A nanobody against a ferritin family protein

The target was a ferritin family protein from Chloroflexota, or possibly one domain of it. Its site was a largely helical surface that mixed charged and nonpolar side chains.

Target sequence: MVSENEKTLEGLRVAVQMEIDGKDFYLKASHESSNEMGRKLLESLSAEEDLHRQKFEQIYQTLRQKKSWPNIKLESTGEQHLKTLFAQQVEKLGTGITALTTELEAVDTAMDMENKSYDFYKARSRTATFAAEKDFYEAVAAEETVHHQLLRDYYDYLKDPVQWFAQKEHPSLDGG

Starting nanobody: EVQLVESGGGLVQAGGSLRLSCVASGIIDDDYEMAWYRQPPGNERDWVATIFDDYKVYADSVKGRFTVSRDNAKNTLYLQMNSLEPEDTATYYCWDDDEEIWGQGTLVTVSS

Backbone model:
């Protein structure tokens, strides 16, 4: 028979691996970016994924030893940092940014990765054994939504910076 | 109704290889995880490997020797087991997290 703890531990092993792969993807993409904004933004996203990995690993070790979900919280300082960095880079670069096709493809892949991670964490939240487990998976899923929204905004900016500014300045007009 | 049927177990000498199959007899959502577990004689069922989308995760005791894979066209989960050791002797079970179901198991015996 498989205990509920064994399934909870298995889910944490999958989560750790997903965060490792995400961290490595973003780091590689940051090194391949041809612009300062992409390098900084993707490097920051890599660091966010590594913080998630560290929390999942810490939870895994504690749960394995003590058979209870530890009181570990996900602090949301990364969202503010990412939004501030994005805004600063857009202000600095204006419409003068150029996008490589390979970077647009990488950002598109990253958005898909964030959606898959969101789906996994939401599923684990629904079947969580511990109340703190449910809350933690919900918090990580919420951060994946923030990452996806940022990546979409970055994608749109890279693809058509003039249109991006038109929509931002006059959102009721949608740049139509 | 989804059912899981494992196959491919048998007797093999240490150092040998086996490939296990788990065939789903219904519609399986590709986005949900599937896993292999094993139950050694007289022991509890232990996790072996999980596949979720493109992610493959392994227990430390099998990492580098076992490979999990999935053929969605055939609704089949595979476990390729190489460099088998007597400690790998167990009944191997397939798990589908979406339907929360087990297969019937397939016995693997590794002789020294």
């Amino acid at each position: 028979m498989v205990s509920e703890n064994e399934k909870t531990l298995e889910g944490l092993r999958v989560a750790v691996q997903m965060e490792i792969d995400g961290k490595d993807f973003y780091l590689k993409a940051s090194h391949e970016s041809s612009n300062e904004m992409g390098r900084k933004l993707l490097e920051s996203l890599s660091a966010e994924e590594d913080l998630h990995r560290q929390k999942f690993e810490q939870i895994y070790q504690t749960l394995r030893q003590k058979k209870s979900w530890p009181n570990i919280k996900l602090e949301s300082t990364g969202e503010q940092h990412l939004k501030t960095l994005f805004a600063q880079q857009v202000e600095k670069l204006g419409t003068g940014i150029t996008a490589l096709t390979t970077e647009l493809e990488a950002v598109d892949t990253a958005m898909d990765m964030e959606n898959k991670s969101y789906d996994f964490y939401k599923a684990r939240s629904r079947t969580a054994t511990f109340a703190a487990e449910k809350d933690f998976y919900e918090a990580v899923a919420a951060e994946e939504t923030v990452h996806h929204q940022l990546l979409r905004d970055y994608y749109d900016y890279l693809k058509d910076p003039v249109q991006w500014f038109a929509q931002k300045e006059h959102p009721s007009l949608d740049g139509g | 109704e989804v059912q899981l049927v494992e196959s491919g177990g048998g007797l093999v000498q240490a150092g040998g290889s086996l490939r296990l199959s788990c065939v789903a007899s219904g519609i399986i959502d590709d986005d949900y995880e599937m896993a292999w577990y094993r139950q050694p004689p007289g022991n509890e069922r232990d996790w072996v490997a999980t596949i979720f989308d493109d992610y493959k995760v392994y227990a430390d005791s099998v990492k580098g020797r076992f490979t999990v894979s999935r053929d969605n066209a055939k609704n089949t989960l595979y476990l390729q087991m190489n460099s088998l050791e007597p400690e790998d002797t167990a009944t191997y079970y397939c798990w589908d997290d979406d339907e929360e179901i087990w297969g019937q198991g397939t016995l693997v015996t590794v002789s020294s």

Numbering runs sequentially along each chain and follows no antibody scheme. All structures were predicted, and the binding outcomes were computed from their interfaces rather than measured. Each variant was made from the reference, the best design up to that point, and compared with it. Residues belong to the binder unless marked as the target's.

The first variant combined F52Y and K56L in CDR2, where F52 lay against target F120 and K56 grazed target Q17. Predicted affinity was much higher, and this variant became the reference. Y52 touched target V14 and M18 as well as F120, while L56 remained peripheral. The pose shifted, giving framework Y37 a hydrogen bond to target E10. Fuller coverage of the nonpolar patch probably helped, although neither mutation was tested alone.

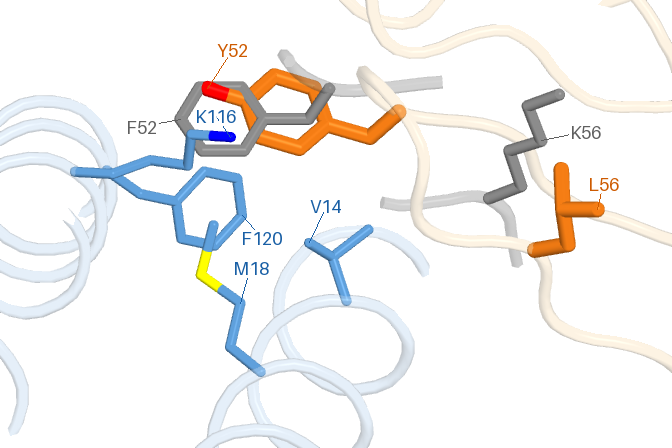
F52Y and K56L near target V14, M18, K116 and F120, with old side chains in gray, new ones in orange and target residues in blue. Throughout, dashed lines are the polar contacts of just the one model drawn; the text counts only contacts that most of the models share.

E33H in CDR1 was paired with V57E in CDR2. E33 formed a salt bridge with target R124 and touched target V14 and the like-charged E10, while V57 rested on target R13 and Q17. Computed binding went down. H33 hydrogen-bonded to target E10, but in a shifted pose Y37 lost its own bond to that residue and E57 no longer reached target Q17. These losses may have outweighed the gain.

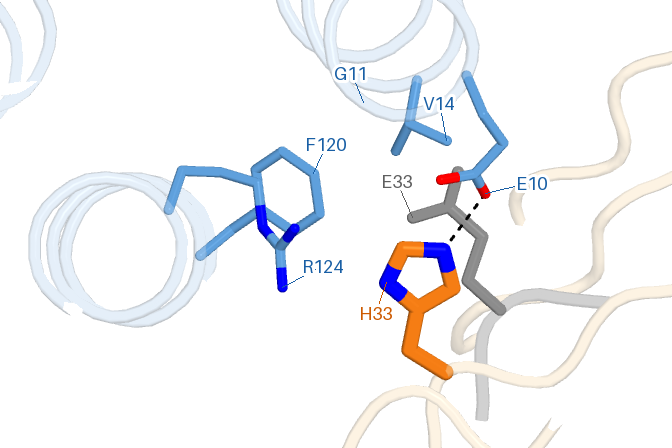
E33H beside target E10, V14, F120 and R124.

A35R and E100D changed a CDR1 alanine that brushed target E10 and a CDR3 glutamate salt-bridged to target K7. The pair was predicted to destabilize the complex severely, and no reliable pose emerged. Arginine may have been too bulky despite its complementary charge, or aspartate too short.

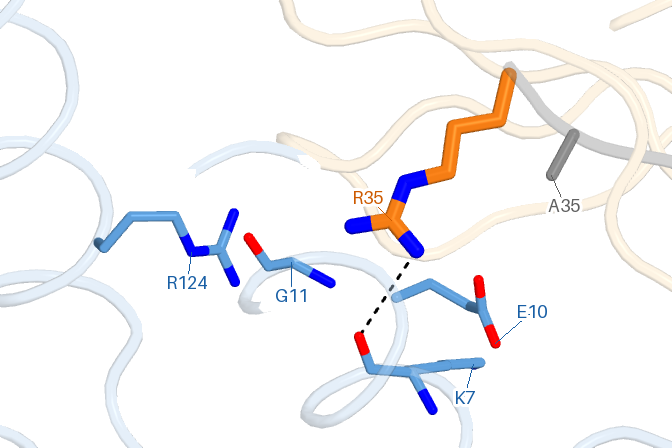
A35R with target K7, E10, G11 and R124.

The next variant carried Y55D and D98E. In CDR2, Y55 lay across target Q17, M18 and D21, whereas D98 in CDR3 only skimmed target K7. Predicted affinity was far lower, with the binder's placement uncertain. Exchanging a broad ring for a carboxylate near the acidic target D21 was a plausible cause.

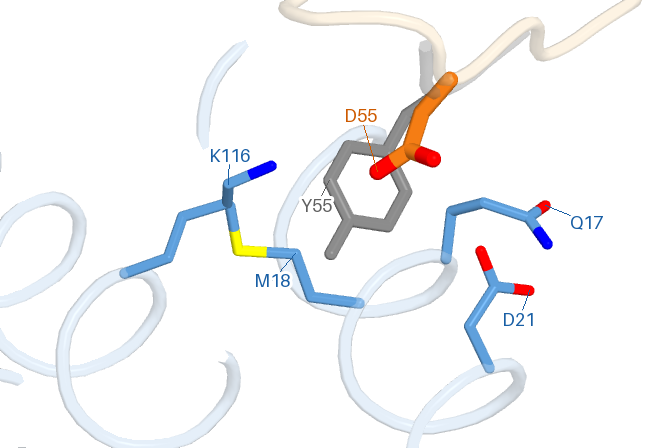
Y55D, laid onto the reference pose, near target Q17, M18 and D21.

Y55F removed that tyrosine's hydroxyl, and D97E lengthened a CDR3 aspartate that formed salt bridges with target K7 and R124 and a backbone hydrogen bond with K7. Computed binding fell sharply. In an altered pose, F55 touched only target M18. E97 kept the bridge to target R124 but lost K7 and sat near the like charge of target E10. Both mutations were conservative, suggesting that exact reach mattered at one or both positions.

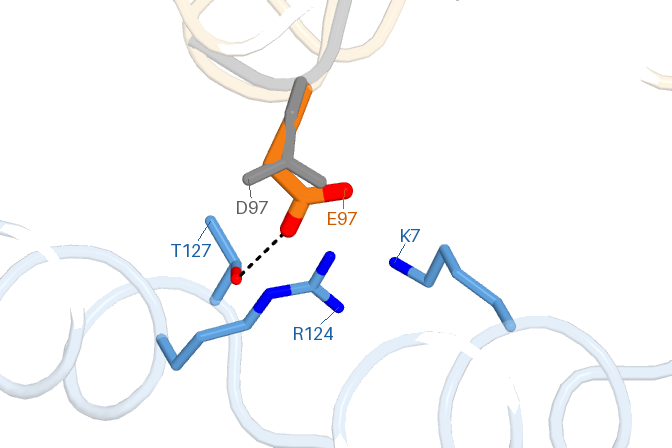
D97E near target K7, R124 and T127, with the old binder laid onto the new pose.

Y52H and D53E altered the CDR2 tyrosine on target V14, M18 and F120 and the neighboring aspartate paired with target K116. This variant was predicted to destabilize the complex. H52 no longer reached target M18, and E53 scarcely met target K116. Reduced nonpolar coverage and the missing salt bridge could each have contributed.

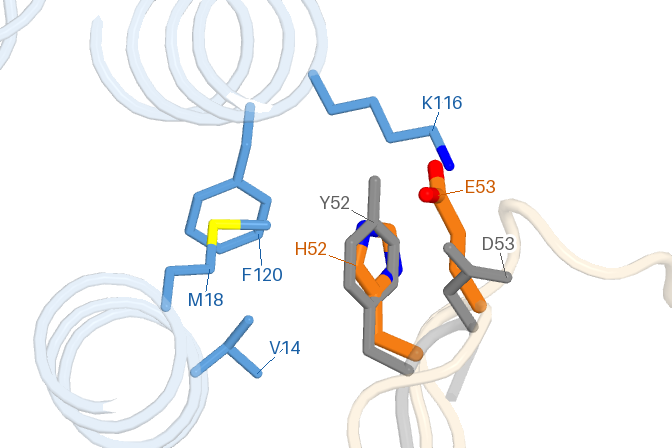
Y52H and D53E facing target V14, M18, K116 and F120.

Y55Q and V57D replaced the CDR2 side chains that together covered target R13, Q17, M18 and D21. Predicted affinity dropped steeply, and no dependable pose was found. Although aspartate could in principle pair with target R13, this stretch of helix seemed to prefer a ring and a nonpolar neighbor.

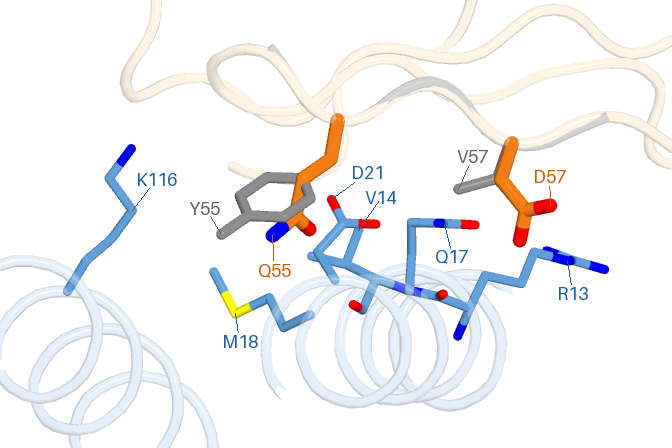
Y55Q and V57D, overlaid on the reference pose, along target R13, Q17, M18 and D21.

Y52W enlarged the ring on target V14, M18 and F120, while E100L removed the charge paired with target K7. Computed binding decreased. W52 kept the tyrosine's contacts and added target K116, and L100 still touched target K7 without a salt bridge. The extra aromatic surface apparently either fitted less well or failed to offset the lost charge pair.

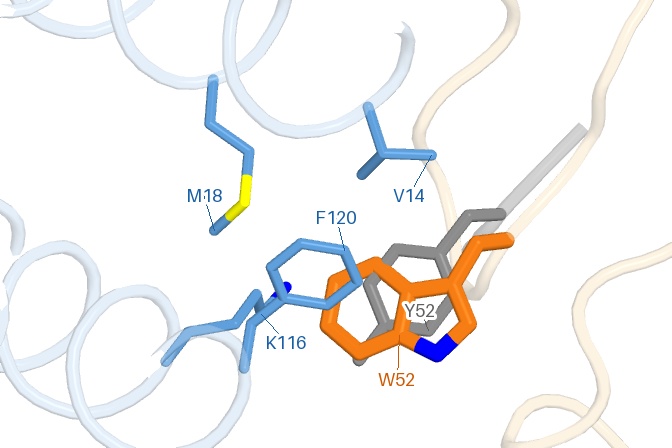
Y52W against target V14, M18, K116 and F120.

T50P changed a CDR2 threonine hydrogen-bonded to target E10, and E100D again shortened the partner of target K7. Predicted affinity was much lower, and the complex could not be modelled with confidence. Proline lacks the hydroxyl and can distort a strand, but E100D had also appeared in an earlier large decline, so either could have been responsible.

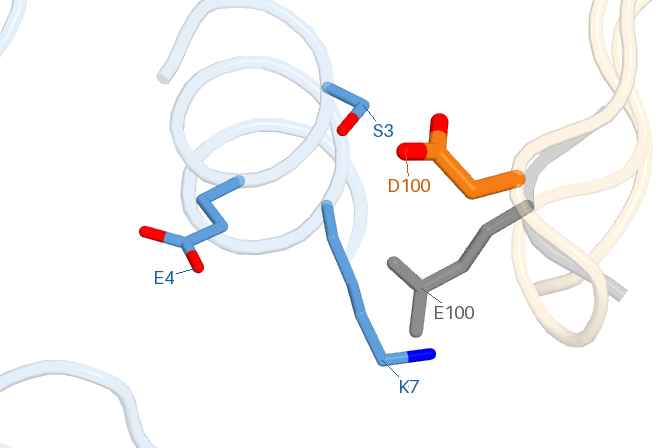
E100D, placed on the reference pose, near target S3, E4 and K7.

A35K and E100Y revisited the alanine at the edge of target E10 and the glutamate bridging to target K7. A large drop in computed binding followed, without a trustworthy pose. Lysine, like arginine, may have crowded position 35, although both were tested only alongside a change at position 100.

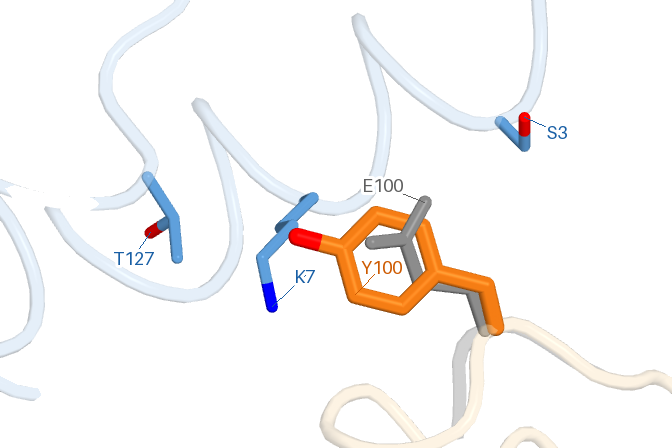
E100Y, superimposed on the reference pose, near target S3, K7 and T127.

Y52D and Y55I replaced both CDR2 tyrosines, which met at target M18 and extended to target F120 and D21, respectively. Together they were predicted to destabilize the complex greatly, leaving its arrangement unresolved. Much aromatic surface was removed, and a carboxylate was probably ill suited to the nonpolar patch.

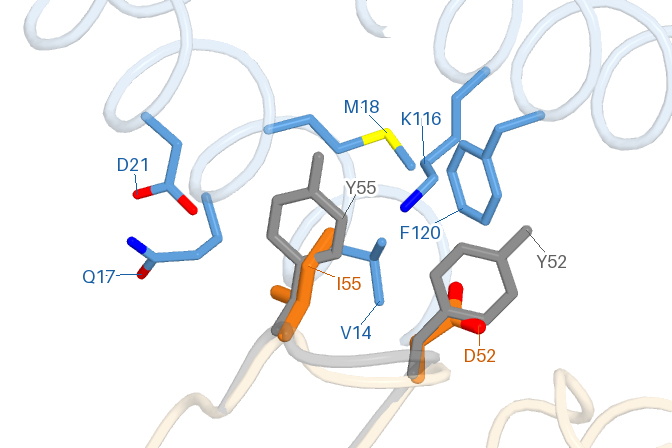
Y52D and Y55I, laid onto the reference pose, near target V14, M18, D21 and F120.

T50Y and W95R acted on either side of the contact with target E10, to which T50 hydrogen-bonded and against which W95 of CDR3 rested. Computed binding went down markedly, and no convincing pose was obtained. Tyrosine may have overfilled the threonine's space, and arginine may have been a poor substitute for a flat ring.

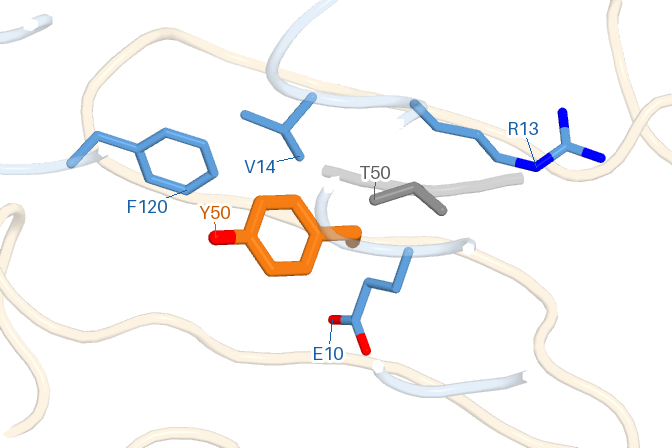
T50Y near target E10, R13, V14 and F120.

E33L was combined with E99N. E33 bridged to target R124 while lying against target V14 and the acidic E10, and E99 in CDR3 had no consistent target contact. Predicted affinity rose greatly, and this variant became the reference, carrying both mutations forward with F52Y and K56L. L33 still touched target E10 and V14, while N99 made no stable contact. Relieving repulsion and offering target V14 a nonpolar partner probably explained the gain, although E99N was not tested separately. The gain came despite the loss of the salt bridges from positions 33 and 100.

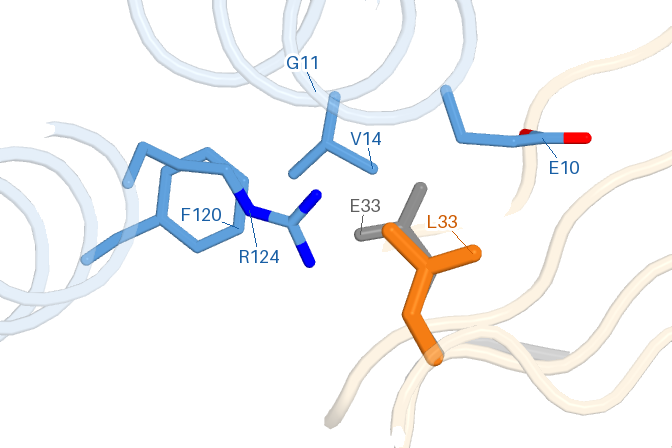
E33L among target E10, V14, F120 and R124.

D53Y and W95L replaced the aspartate paired with target K116 and the tryptophan, which now lay on target E6. Computed binding went down. Y53 touched target K116 without a salt bridge, and L95 contacted target V2 and E10 instead of E6. E100 regained its bridge to target K7, but this apparently did not make up for the lost charge pair or ring.

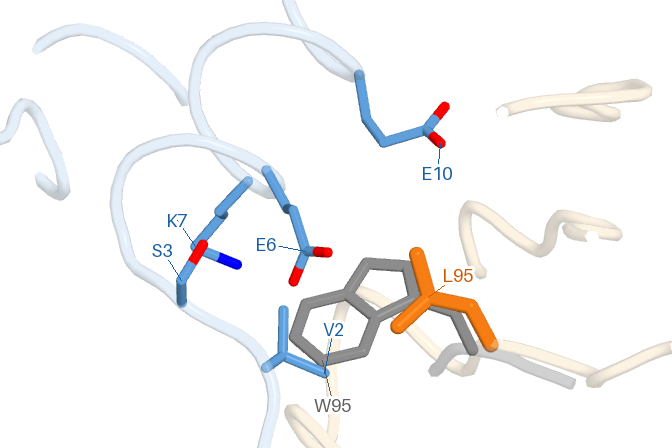
W95L near target V2, E6, K7 and E10.

D53Y was then paired with W95N, again changing the partners of target K116 and E6. Predicted affinity was far lower. Y53 leaned on target K116 and N95 hydrogen-bonded to target K7, but the binder shifted, separating L33 from target V14 and Y55 from target Q17. Since only position 95 differed from the preceding variant, asparagine appeared less suitable there than leucine, perhaps because nonpolar bulk helped hold the pose.

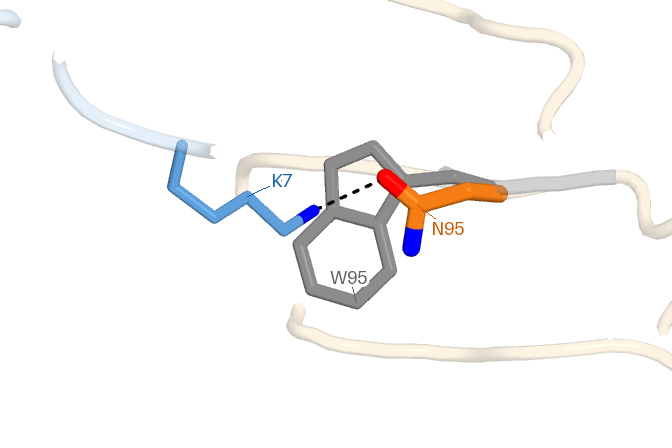
W95N near target K7, with the old binder laid onto the new pose.

L33M and D97F changed the leucine on target E10 and V14 and the aspartate bridging target K7 and R124. The combination was predicted to destabilize the complex strongly. M33 kept the leucine's contacts and added target F120, while F97 lay against target K7 and E10 without the aspartate's polar bonds. Losing those bonds was the likelier cause.

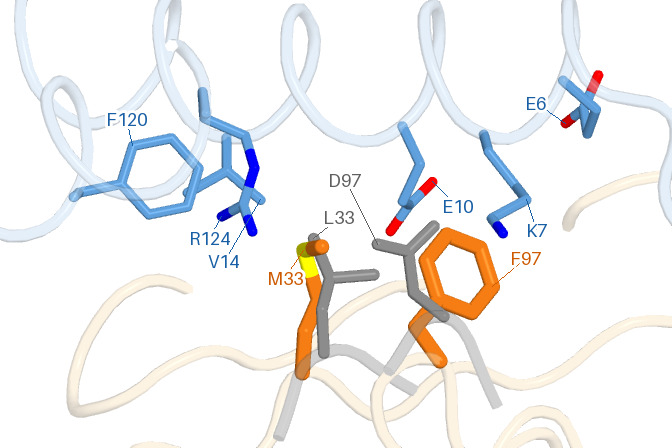
L33M and D97F near target K7, E10, V14, F120 and R124.

L33K and Y52W altered the side chains sharing target V14, of which L33 also touched target E10 and Y52 covered target M18 and F120. Computed binding declined steeply. K33 formed a salt bridge with target E10 and W52 reached target K116, but the pose moved, position 33 left target V14, and Y37 lost its hold on target E10. As with histidine earlier, a new polar partner for this glutamate may have displaced an existing one.

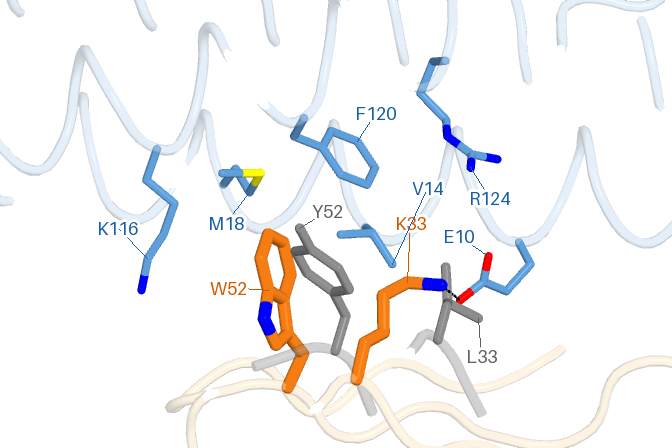
L33K and Y52W near target E10, V14, M18, K116 and F120.

W95L and D97H replaced the CDR3 ring on target E6 and the aspartate between target K7 and R124. Predicted affinity was much lower. L95 had no lasting contact, and H97 hydrogen-bonded to the backbone of target K7 but formed no salt bridges. D98 picked up target R124, apparently without compensating for the loss.

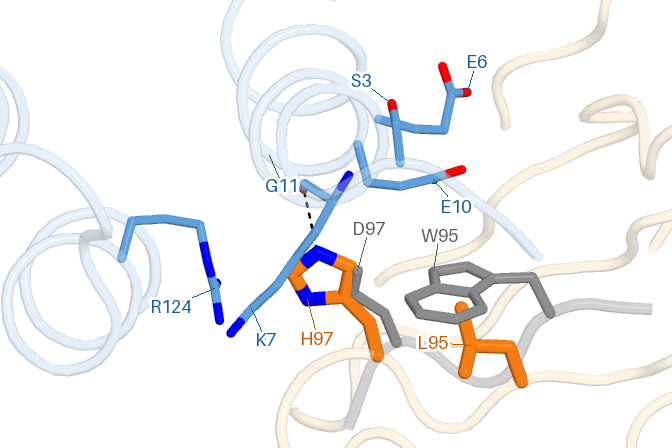
W95L and D97H near target E6, K7, E10 and R124.

The best design overall carried E33L, F52Y, K56L and E99N. Its interface was confidently modelled, and its predicted affinity was far higher than that of the starting nanobody.

Final nanobody: EVQLVESGGGLVQAGGSLRLSCVASGIIDDDYLMAWYRQPPGNERDWVATIYDDYLVYADSVKGRFTVSRDNAKNTLYLQMNSLEPEDTATYYCWDDDNEIWGQGTLVTVSS

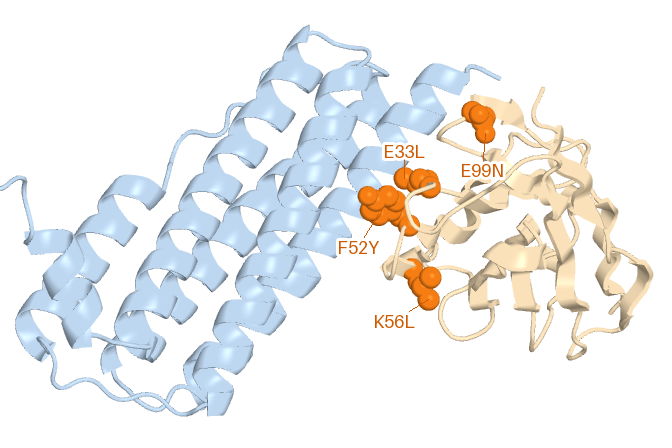
The final complex, with the target in pale blue, the binder in pale orange and the side chains differing from the start as orange spheres.

Although mutations were only tested in pairs, the predictions favored a consistent pattern. The target's V14, M18 and F120 patch was best covered by leucine at binder position 33 and tyrosine at 52, with Y55 and V57 extending along the helix over target R13, Q17 and D21. Target E10 suited neutral hydrogen-bond donors at Y37 and T50, and target E6 suited the ring of W95. The basic target residues favored short acidic partners, D53 for target K116 and D97 for target K7 and R124. The predictions argued against a charge at position 33, long basic side chains at 35, and replacing the CDR2 tyrosines, T50, W95 or either of these aspartates, even conservatively.